Minibinder design against a GyrI-like domain-containing protein

The target was a GyrI-like domain-containing protein from Bacillota.

Target sequence: MAEMTRIEYAEYDERMVVGMMKRTTFEKAGQECWGAAFQNGTFDKLKEIDEWVCPDQDPYIGLGHMSKFEGQNNFQYIIGKFVKTAASVPDGLYSENIPAGTVARIWIESDTLDNIIACAYMLCKEAIEKTGYEIDFRHFYWCDIYTYKRYCEPQEKGERITLDYILPVIKK

Starting binder sequence: GLREELDRAAERSETPDELLAALVEIVEAFGGSEDARAQAIEVLADRFGPVPGEIASSRYGPARAFE

The two are predicted to dock like this:
Amino acid sequence: MAEMTRIEYAEYDERMVVGMMKRTTFEKAGQECWGAAFQNGTFDKLKEIDEWVCPDQDPYIGLGHMSKFEGQNNFQYIIGKFVKTAASVPDGLYSENIPAGTVARIWIESDTLDNIIACAYMLCKEAIEKTGYEIDFRHFYWCDIYTYKRYCEPQEKGERITLDYILPVIKK
Amino acid sequence: GLREELDRAAERSETPDELLAALVEIVEAFGGSEDARAQAIEVLADRFGPVPGEIASSRYGPARAFE
């Protein structure tokens, strides 16, 4: 069973997400996005960027949204990292500005990634609403963050893992 | 009205991809407004949640990225 262990609110400055972008389906996103990124040199290019916004937070992220909501039955998913808006973007990587705003960062722990995914949205929504905020569906995106200390290292050791989520919020 | 159409689409959809396709059509039918889009995104999220890419099939995914 998955559980939320921590929630924090922060004011994010405007930033970029830089990485490999795919328009994909929910069914195919895992292999088309993460699988492809590990095979096509995306992470080698990302390692060359020095202008990370939050380098101490192990900044590799998956960021999804449907900002256009235009005649397509799929969404955008970006595997990359947050960088400063002045950063140079390596050739071949996609970039998109993320506007400044309030975000919730939520830590969700479980034995497996599948357990986290099955419960994450409802745990995040419940925690956000209990603390006087609501999810900002007008400027919606979601961000899943895989940190070395909370996800990769415990996974390698067969221990419980944590995924960090970012959701934009507005105060009620 | 709009919310009735959104709720009905969520009820009859078995997968998030089916629901997304229906929501696009409903939002267009209601003028493509920011309010219609926001409600559609909320209905999708409430029904299926945001779904990150499936890392489990990649086994050593983000760990390899840190090496």
């Amino acid at each position: 069973m998955a559980e939320m262990t921590r929630i924090e609110y922060a004011e994010y400055d405007e930033r970029m997400v830089v990485g490999m972008m795919k328009r994909t389906t929910f069914e195919k996103a895992g292999q088309e996005c993460w699988g492809a990124a590990f095979q096509n040199g995306t992470f080698d290019k990302l390692k060359e960027i020095d202008e990370w916004v939050c380098p101490d937070q192990d900044p590799y992220i998956g960021l999804g949204h449907m900002s256009k909501f235009e005649g397509q039955n799929n969404f955008q998913y970006i595997i990359g990292k947050f960088v400063k808006t002045a950063a140079s973007v390596p050739d071949g990587l996609y970039s998109e500005n993320i506007p400044a705003g309030t975000v919730a960062r939520i830590w969700i722990e479980s034995d497996t990634l599948d357990n986290i995914i099955a419960c994450a949205y409802m745990l995040c929504k419940e925690a956000i609403e209990k603390t006087g905020y609501e999810i900002d569906f007008r400027h919606f995106y979601w961000c899943d963050i895989y940190t070395y200390k909370r996800y990769c290292e415990p996974q390698e050791k067969g221990e419980r893992i944590t995924l960090d989520y970012i959701l934009p919020v507005i105060k009620k | 009205g709009l919310r009735e159409e959104l709720d009905r689409a969520a009820e009859r959809s078995e997968t998030p991809d089916e629901l997304l396709a229906a929501l696009v059509e409903i939002v267009e039918a209601f003028g493509g407004s920011e309010d219609a889009r926001a409600q559609a995104i909320e209905v999708l999220a409430d029904r299926f949640g945001p779904v990150p890419g499936e890392i489990a099939s990649s086994r050593y995914g983000p760990a390899r990225a840190f090496e």

All structures and binding effects here were computed, and would need experiments to confirm them.

Round 1. The binder was mutated from A to Y at position 21 and E to Y at position 42. According to the prediction, this variant bound far worse than the baseline, the starting design. A21 in helix 2 had made no steady contact, while E42 in helix 3 had rested against target F137. No reliable complex emerged, so neither tyrosine could be singled out.

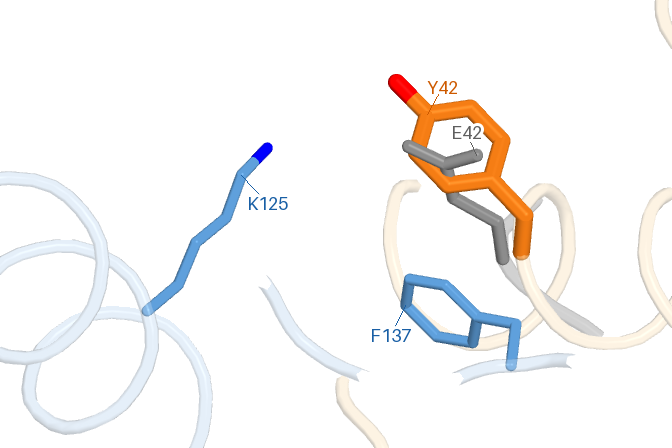
E to Y at position 42 beside target K125 and F137, with the old side chain gray, the new one orange and target residues blue. Throughout, dashed lines are the polar contacts of just the one model drawn; the description keeps to bonds found in a majority of the models.

Round 2. Relative to the baseline, R to S at position 37 with S to T at position 57 weakened the predicted association. Residue 37 still touched target F69, and loop residue 57 still had no steady partner. Binder E34 lost its salt bridge to target R138, perhaps because shortening residue 37 disturbed that part of helix 3.

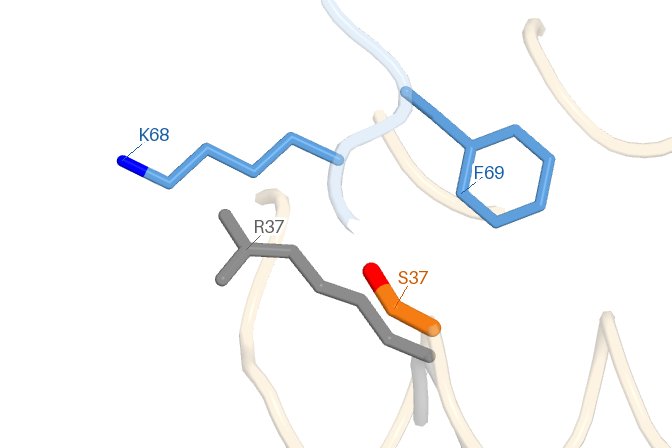
R to S at position 37, with target K68 and F69.

Round 3. Predicted affinity after L to F at position 20 and A to V at position 63 stood below that of the baseline. F20 kept the leucine's contacts with target M66, F69 and N74 and added F26. In helix 4, V63 only grazed target C152, where alanine had packed. Either larger side chain may have fitted less well.

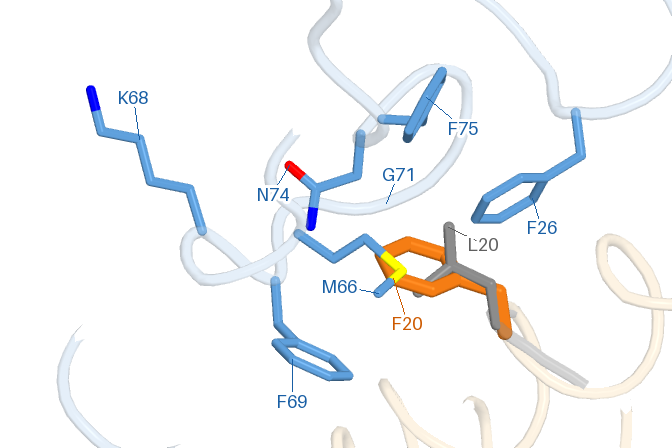
L to F at position 20, with target residues including F26, M66, F69 and N74.

Round 4. The computed verdict on P to M at position 16 and L to I at position 23 was reduced binding. M16 reached target M66 as well as F26, and I23 stayed against F69. Binder D17, however, lost its packing on target T25 and F26 and its hydrogen bond to the F26 backbone. Removing the rigid proline may have shifted the start of helix 2.

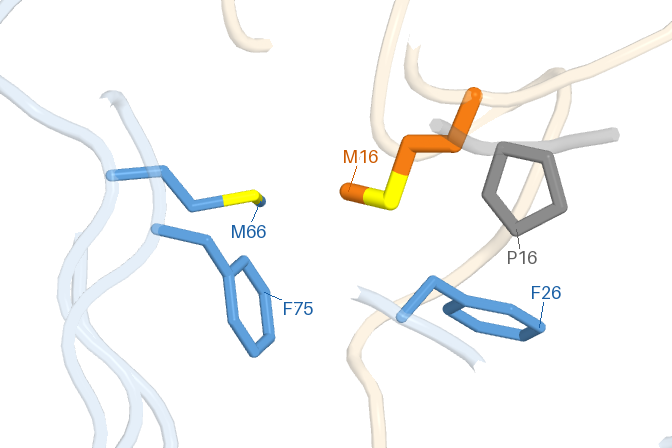
P to M at position 16, with target F26, M66 and F75.

Round 5. The variant with L to Y at position 23 and E to I at position 67 was predicted to bind worse than the baseline. Y23 hardly met target F69, which leucine had packed against, and the binder's last residue lost a faint contact with target K47. Binder I41 also came away from target F69 and F137, suggesting that tyrosine disrupted the hydrophobic cluster there.

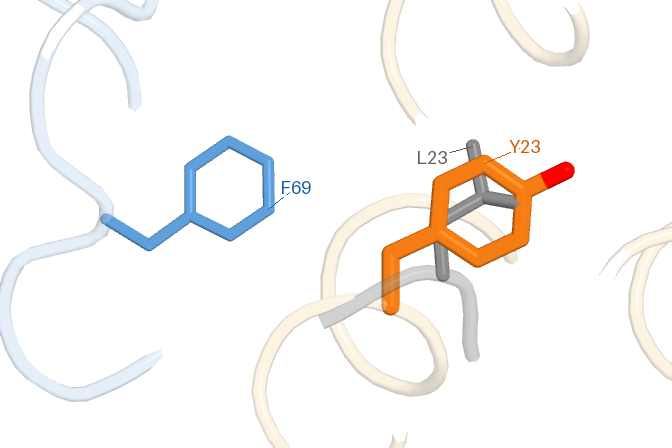
L to Y at position 23, with target F69.

Round 6. Relative to the baseline, A to S at position 56 left the predicted association essentially unaltered, and it was not kept. This loop residue gave up only a glancing contact with target L113. Binder P50 gained a backbone hydrogen bond to target W142 while E34 lost its salt bridge to target R138, changes that may have offset each other.

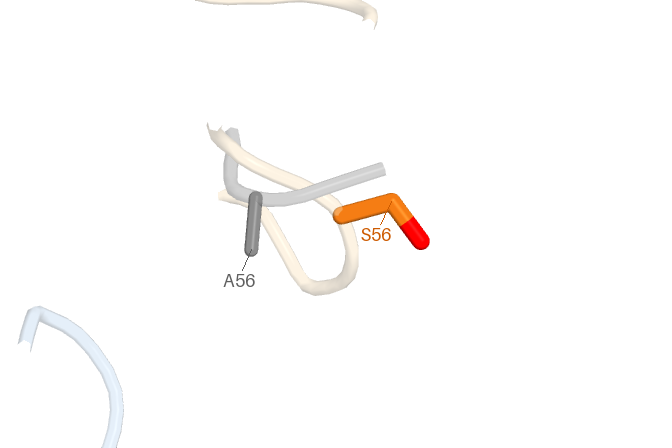
A to S at position 56, with no target residue close enough to be drawn.

Round 7. Modelled affinity after D to F at position 17 stood about level with the baseline, which was retained. D17 had packed on target T25 and F26 and hydrogen-bonded to the backbone of F26 and E27, whereas F17 merely brushed E27. Relief from the like charge of target E27 may have compensated for those losses.

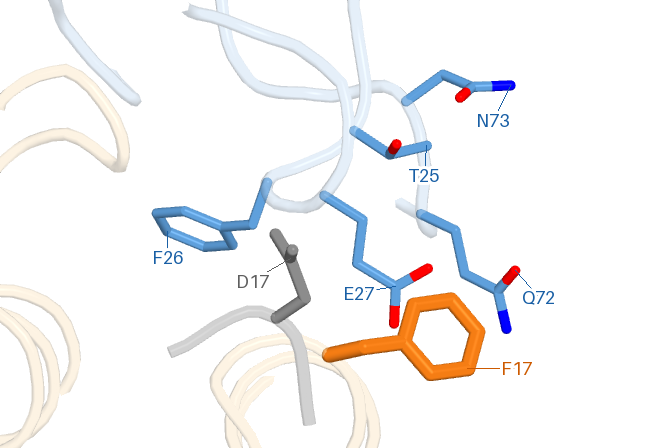
D to F at position 17, with target residues including T25, F26 and E27.

Round 8. The predicted verdict on A to K at position 38 and F to L at position 66 was greatly reduced binding. Binder A38 had sat against target F137 and R138, and binder F66 against target Y60, Y148 and C152. The variant could not be placed with confidence. A long, positive lysine beside R138 was a plausible cause, though the lost aromatic ring could also have mattered.

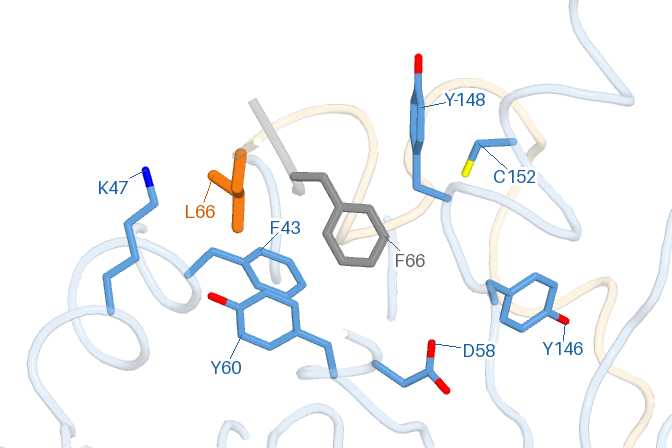
F to L at position 66, with target residues including Y60, Y148 and C152.

Round 9. According to the prediction, the variant with I to V at position 41 and E to D at position 42 bound far worse than the baseline. I41 had nestled among target M66, F69, F137 and F140, with E42 also on F137. No dependable binding arrangement remained. Each mutation removed just one carbon, suggesting that this stretch of helix 3 needed its full reach.

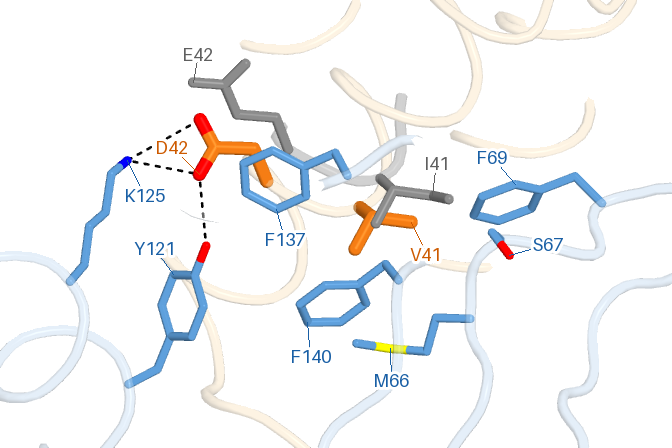
I to V at position 41 and E to D at position 42, with target residues including M66, F69, F137 and F140.

Round 10. Relative to the baseline, A to P at position 45 with G to S at position 61 greatly weakened the predicted association. A45 had packed on target Y121, while G61 had only skimmed target F38. The modelled complex became too uncertain to interpret. Proline cannot donate a backbone hydrogen bond and may have distorted helix 3.

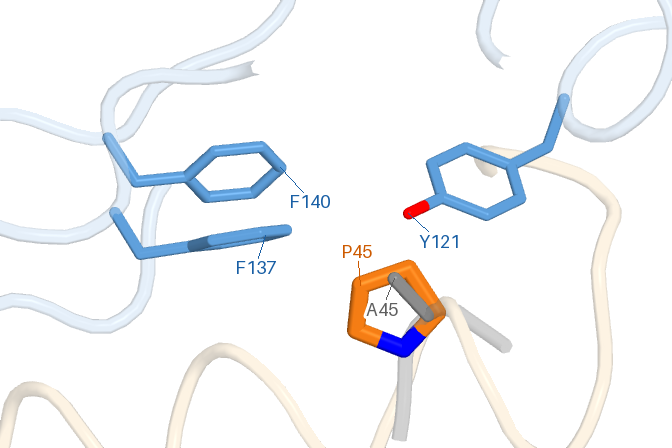
A to P at position 45, with target Y121, F137 and F140.

Round 11. Computed affinity after E to Q at position 34 and G to P at position 61 stood roughly level with the baseline, and neither was adopted. Q34 exchanged the salt bridge to target R138 for hydrogen bonds to its side chain and backbone, apparently an adequate substitute. P61 remained marginal to target F38. Its tolerance pointed further toward position 45 as the cause in round 10.

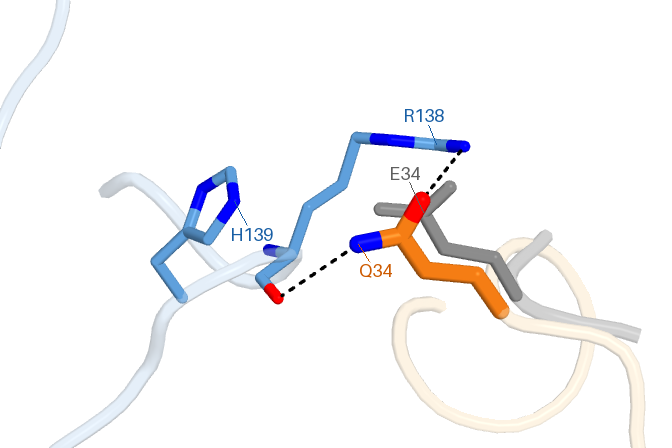
E to Q at position 34, with target R138 and H139.

Round 12. The computed verdict on V to M at position 27 and A to L at position 45 was essentially unchanged binding, so the baseline stayed. M27 lay on target F69 as valine had, and L45 extended from target Y121 to F140. There was evidently room at position 45, although filling it brought no clear gain in this pair.

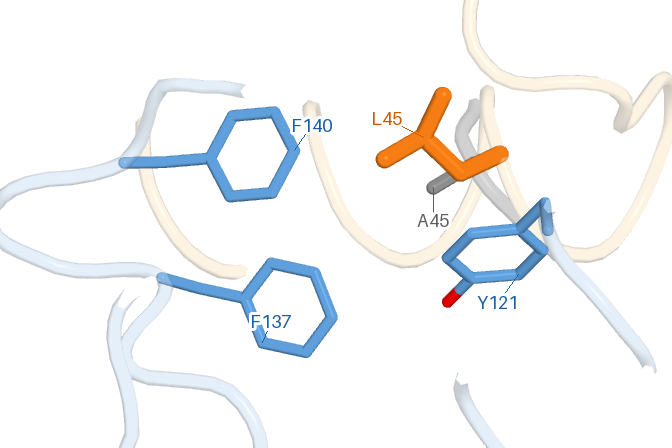
A to L at position 45, with target Y121, F137 and F140.

Round 13. The variant with D to V at position 17 and G to W at position 49 was predicted to bind worse than the baseline. V17 lost the aspartate's contacts, while W49 packed on target Y121, F140 and W142, where glycine had scarcely reached Y121. Since round 7 had tolerated losing D17, the new contacts may have come at the cost of loop geometry that glycine allowed.

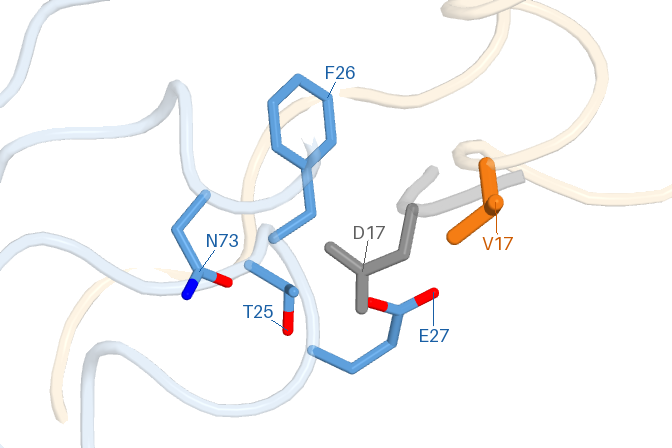
D to V at position 17, with target T25, F26, E27 and N73.

Round 14. Relative to the baseline, A to M at position 45 with A to S at position 56 strengthened the predicted association, and this variant became the baseline. M45 kept target Y121 and added F137 and F140, while S56 had no steady contact. Serine alone had been neutral in round 6, making methionine the likely contributor. Its flexible, unbranched chain reached F137, which leucine had not.

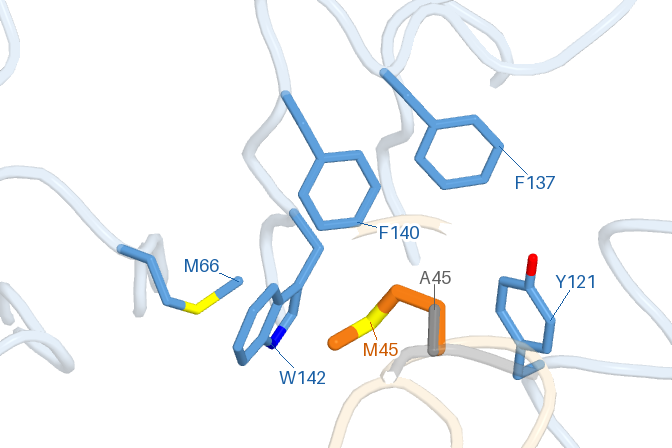
A to M at position 45, with target residues including Y121, F137 and F140.

Round 15. Predicted affinity after P to M at position 16 and R to M at position 64 stood far below that of the new baseline. The methionines kept the existing contacts with target F26 and F38, respectively. As in round 4, binder D17 came away from target T25 and F26. That recurrence cast suspicion on replacing P16, but the contacts did not explain so large a drop.

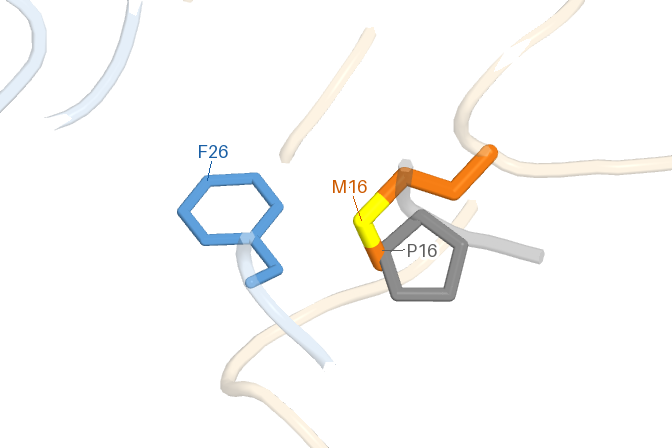
P to M at position 16, with target F26.

Round 16. The predicted verdict on V to F at position 51 and A to E at position 63 was improved binding, and both were carried forward. Loop residue V51 had touched target F26, whereas F51 settled against A120, Y121, W142 and Y165. E63 kept target Y148 and added C152. Placing a ring in that largely aromatic pocket seemed the likelier benefit, but neither mutation was tried alone.

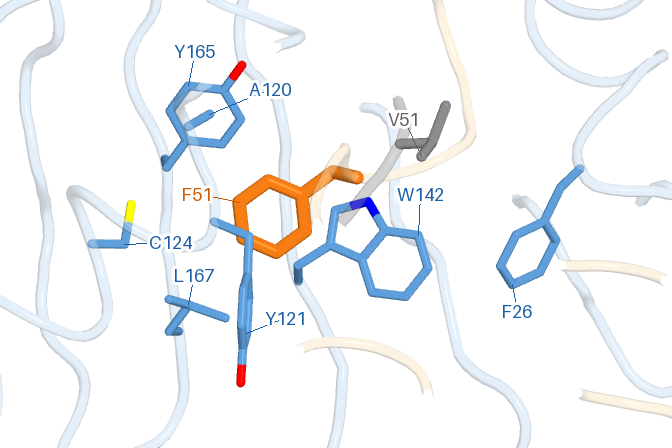
V to F at position 51, with target residues including A120, Y121, W142 and Y165.

Round 17. According to the prediction, the variant with E to M at position 54 bound better than the baseline, which it replaced. On the baseline, E54 had packed on target W34 and Y146, with a backbone hydrogen bond to Y146. M54 preserved these contacts and added target F38. An uncharged, hydrophobic chain probably suited this aromatic surface better than a carboxylate.

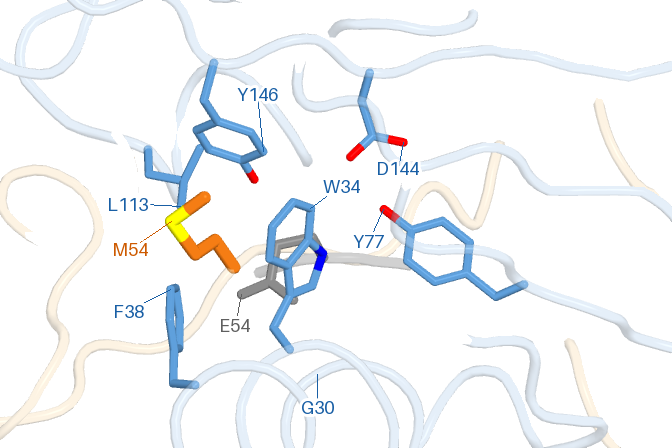
E to M at position 54, with target residues including W34, F38 and Y146.

Round 18. Relative to the baseline, P to W at position 62 with F to V at position 66 made little difference to the predicted association, and neither was kept. W62 added target Y146 and C152 to the proline's contact with F38. V66 retained target Y60 but lost F43, Y146 and C152. One ring may have taken over part of the other's role in helix 4.

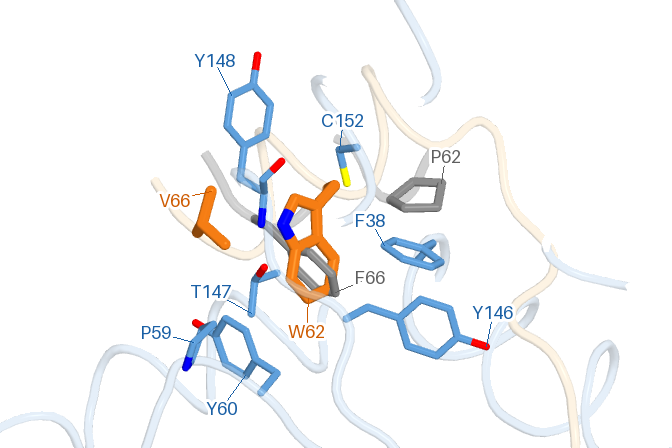
P to W at position 62 and F to V at position 66, with target residues including F38, Y60, Y146 and C152.

The best design was the round 17 variant, carrying M45, F51, M54, S56 and E63. It was predicted to bind far better than the start, with a confidently modelled interface.

Final binder sequence: GLREELDRAAERSETPDELLAALVEIVEAFGGSEDARAQAIEVLMDRFGPFPGMISSSRYGPERAFE

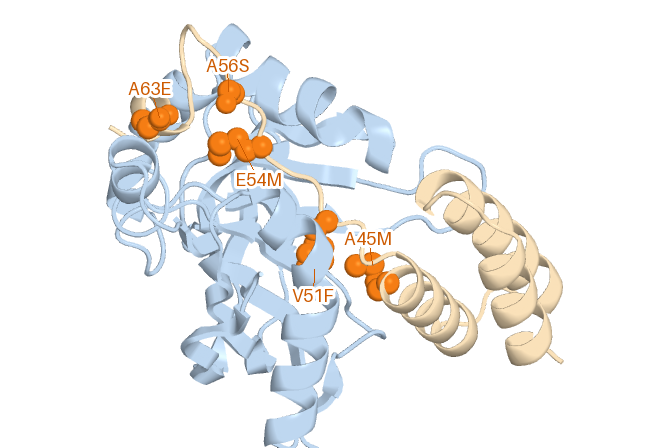
The final complex, with the target pale blue, the binder pale orange and side chains that differ from the start as orange spheres.

Overall, the predictions favored hydrophobic side chains fitted to the target's aromatic surfaces. These were methionine at binder position 45 against target Y121, F137, F140 and W142, phenylalanine at 51 against Y121, W142 and Y165, and methionine at 54 against W34, F38 and Y146. Only the last gain came from a single mutation.

They also favored keeping the binder's L20, V24, V27, I41 and L44 around target F26, M66 and F69, along with P16, a small residue at 38 and glutamate at 42. Binder E34 and D35 paired with target R138, and E42 and D46 with target K125, although glutamine appeared acceptable at 34. Helix 4 seemed to suit an aromatic ring near target Y146 and C152, from either position 66 or 62.

The changes to avoid, all inferred from paired mutations, were proline at 45, lysine at 38, shorter side chains at 37, 41 and 42, methionine at 16, and bulky rings at 20, 21, 23, 42 and 49. Additional contacts alone did not reliably improve predicted binding.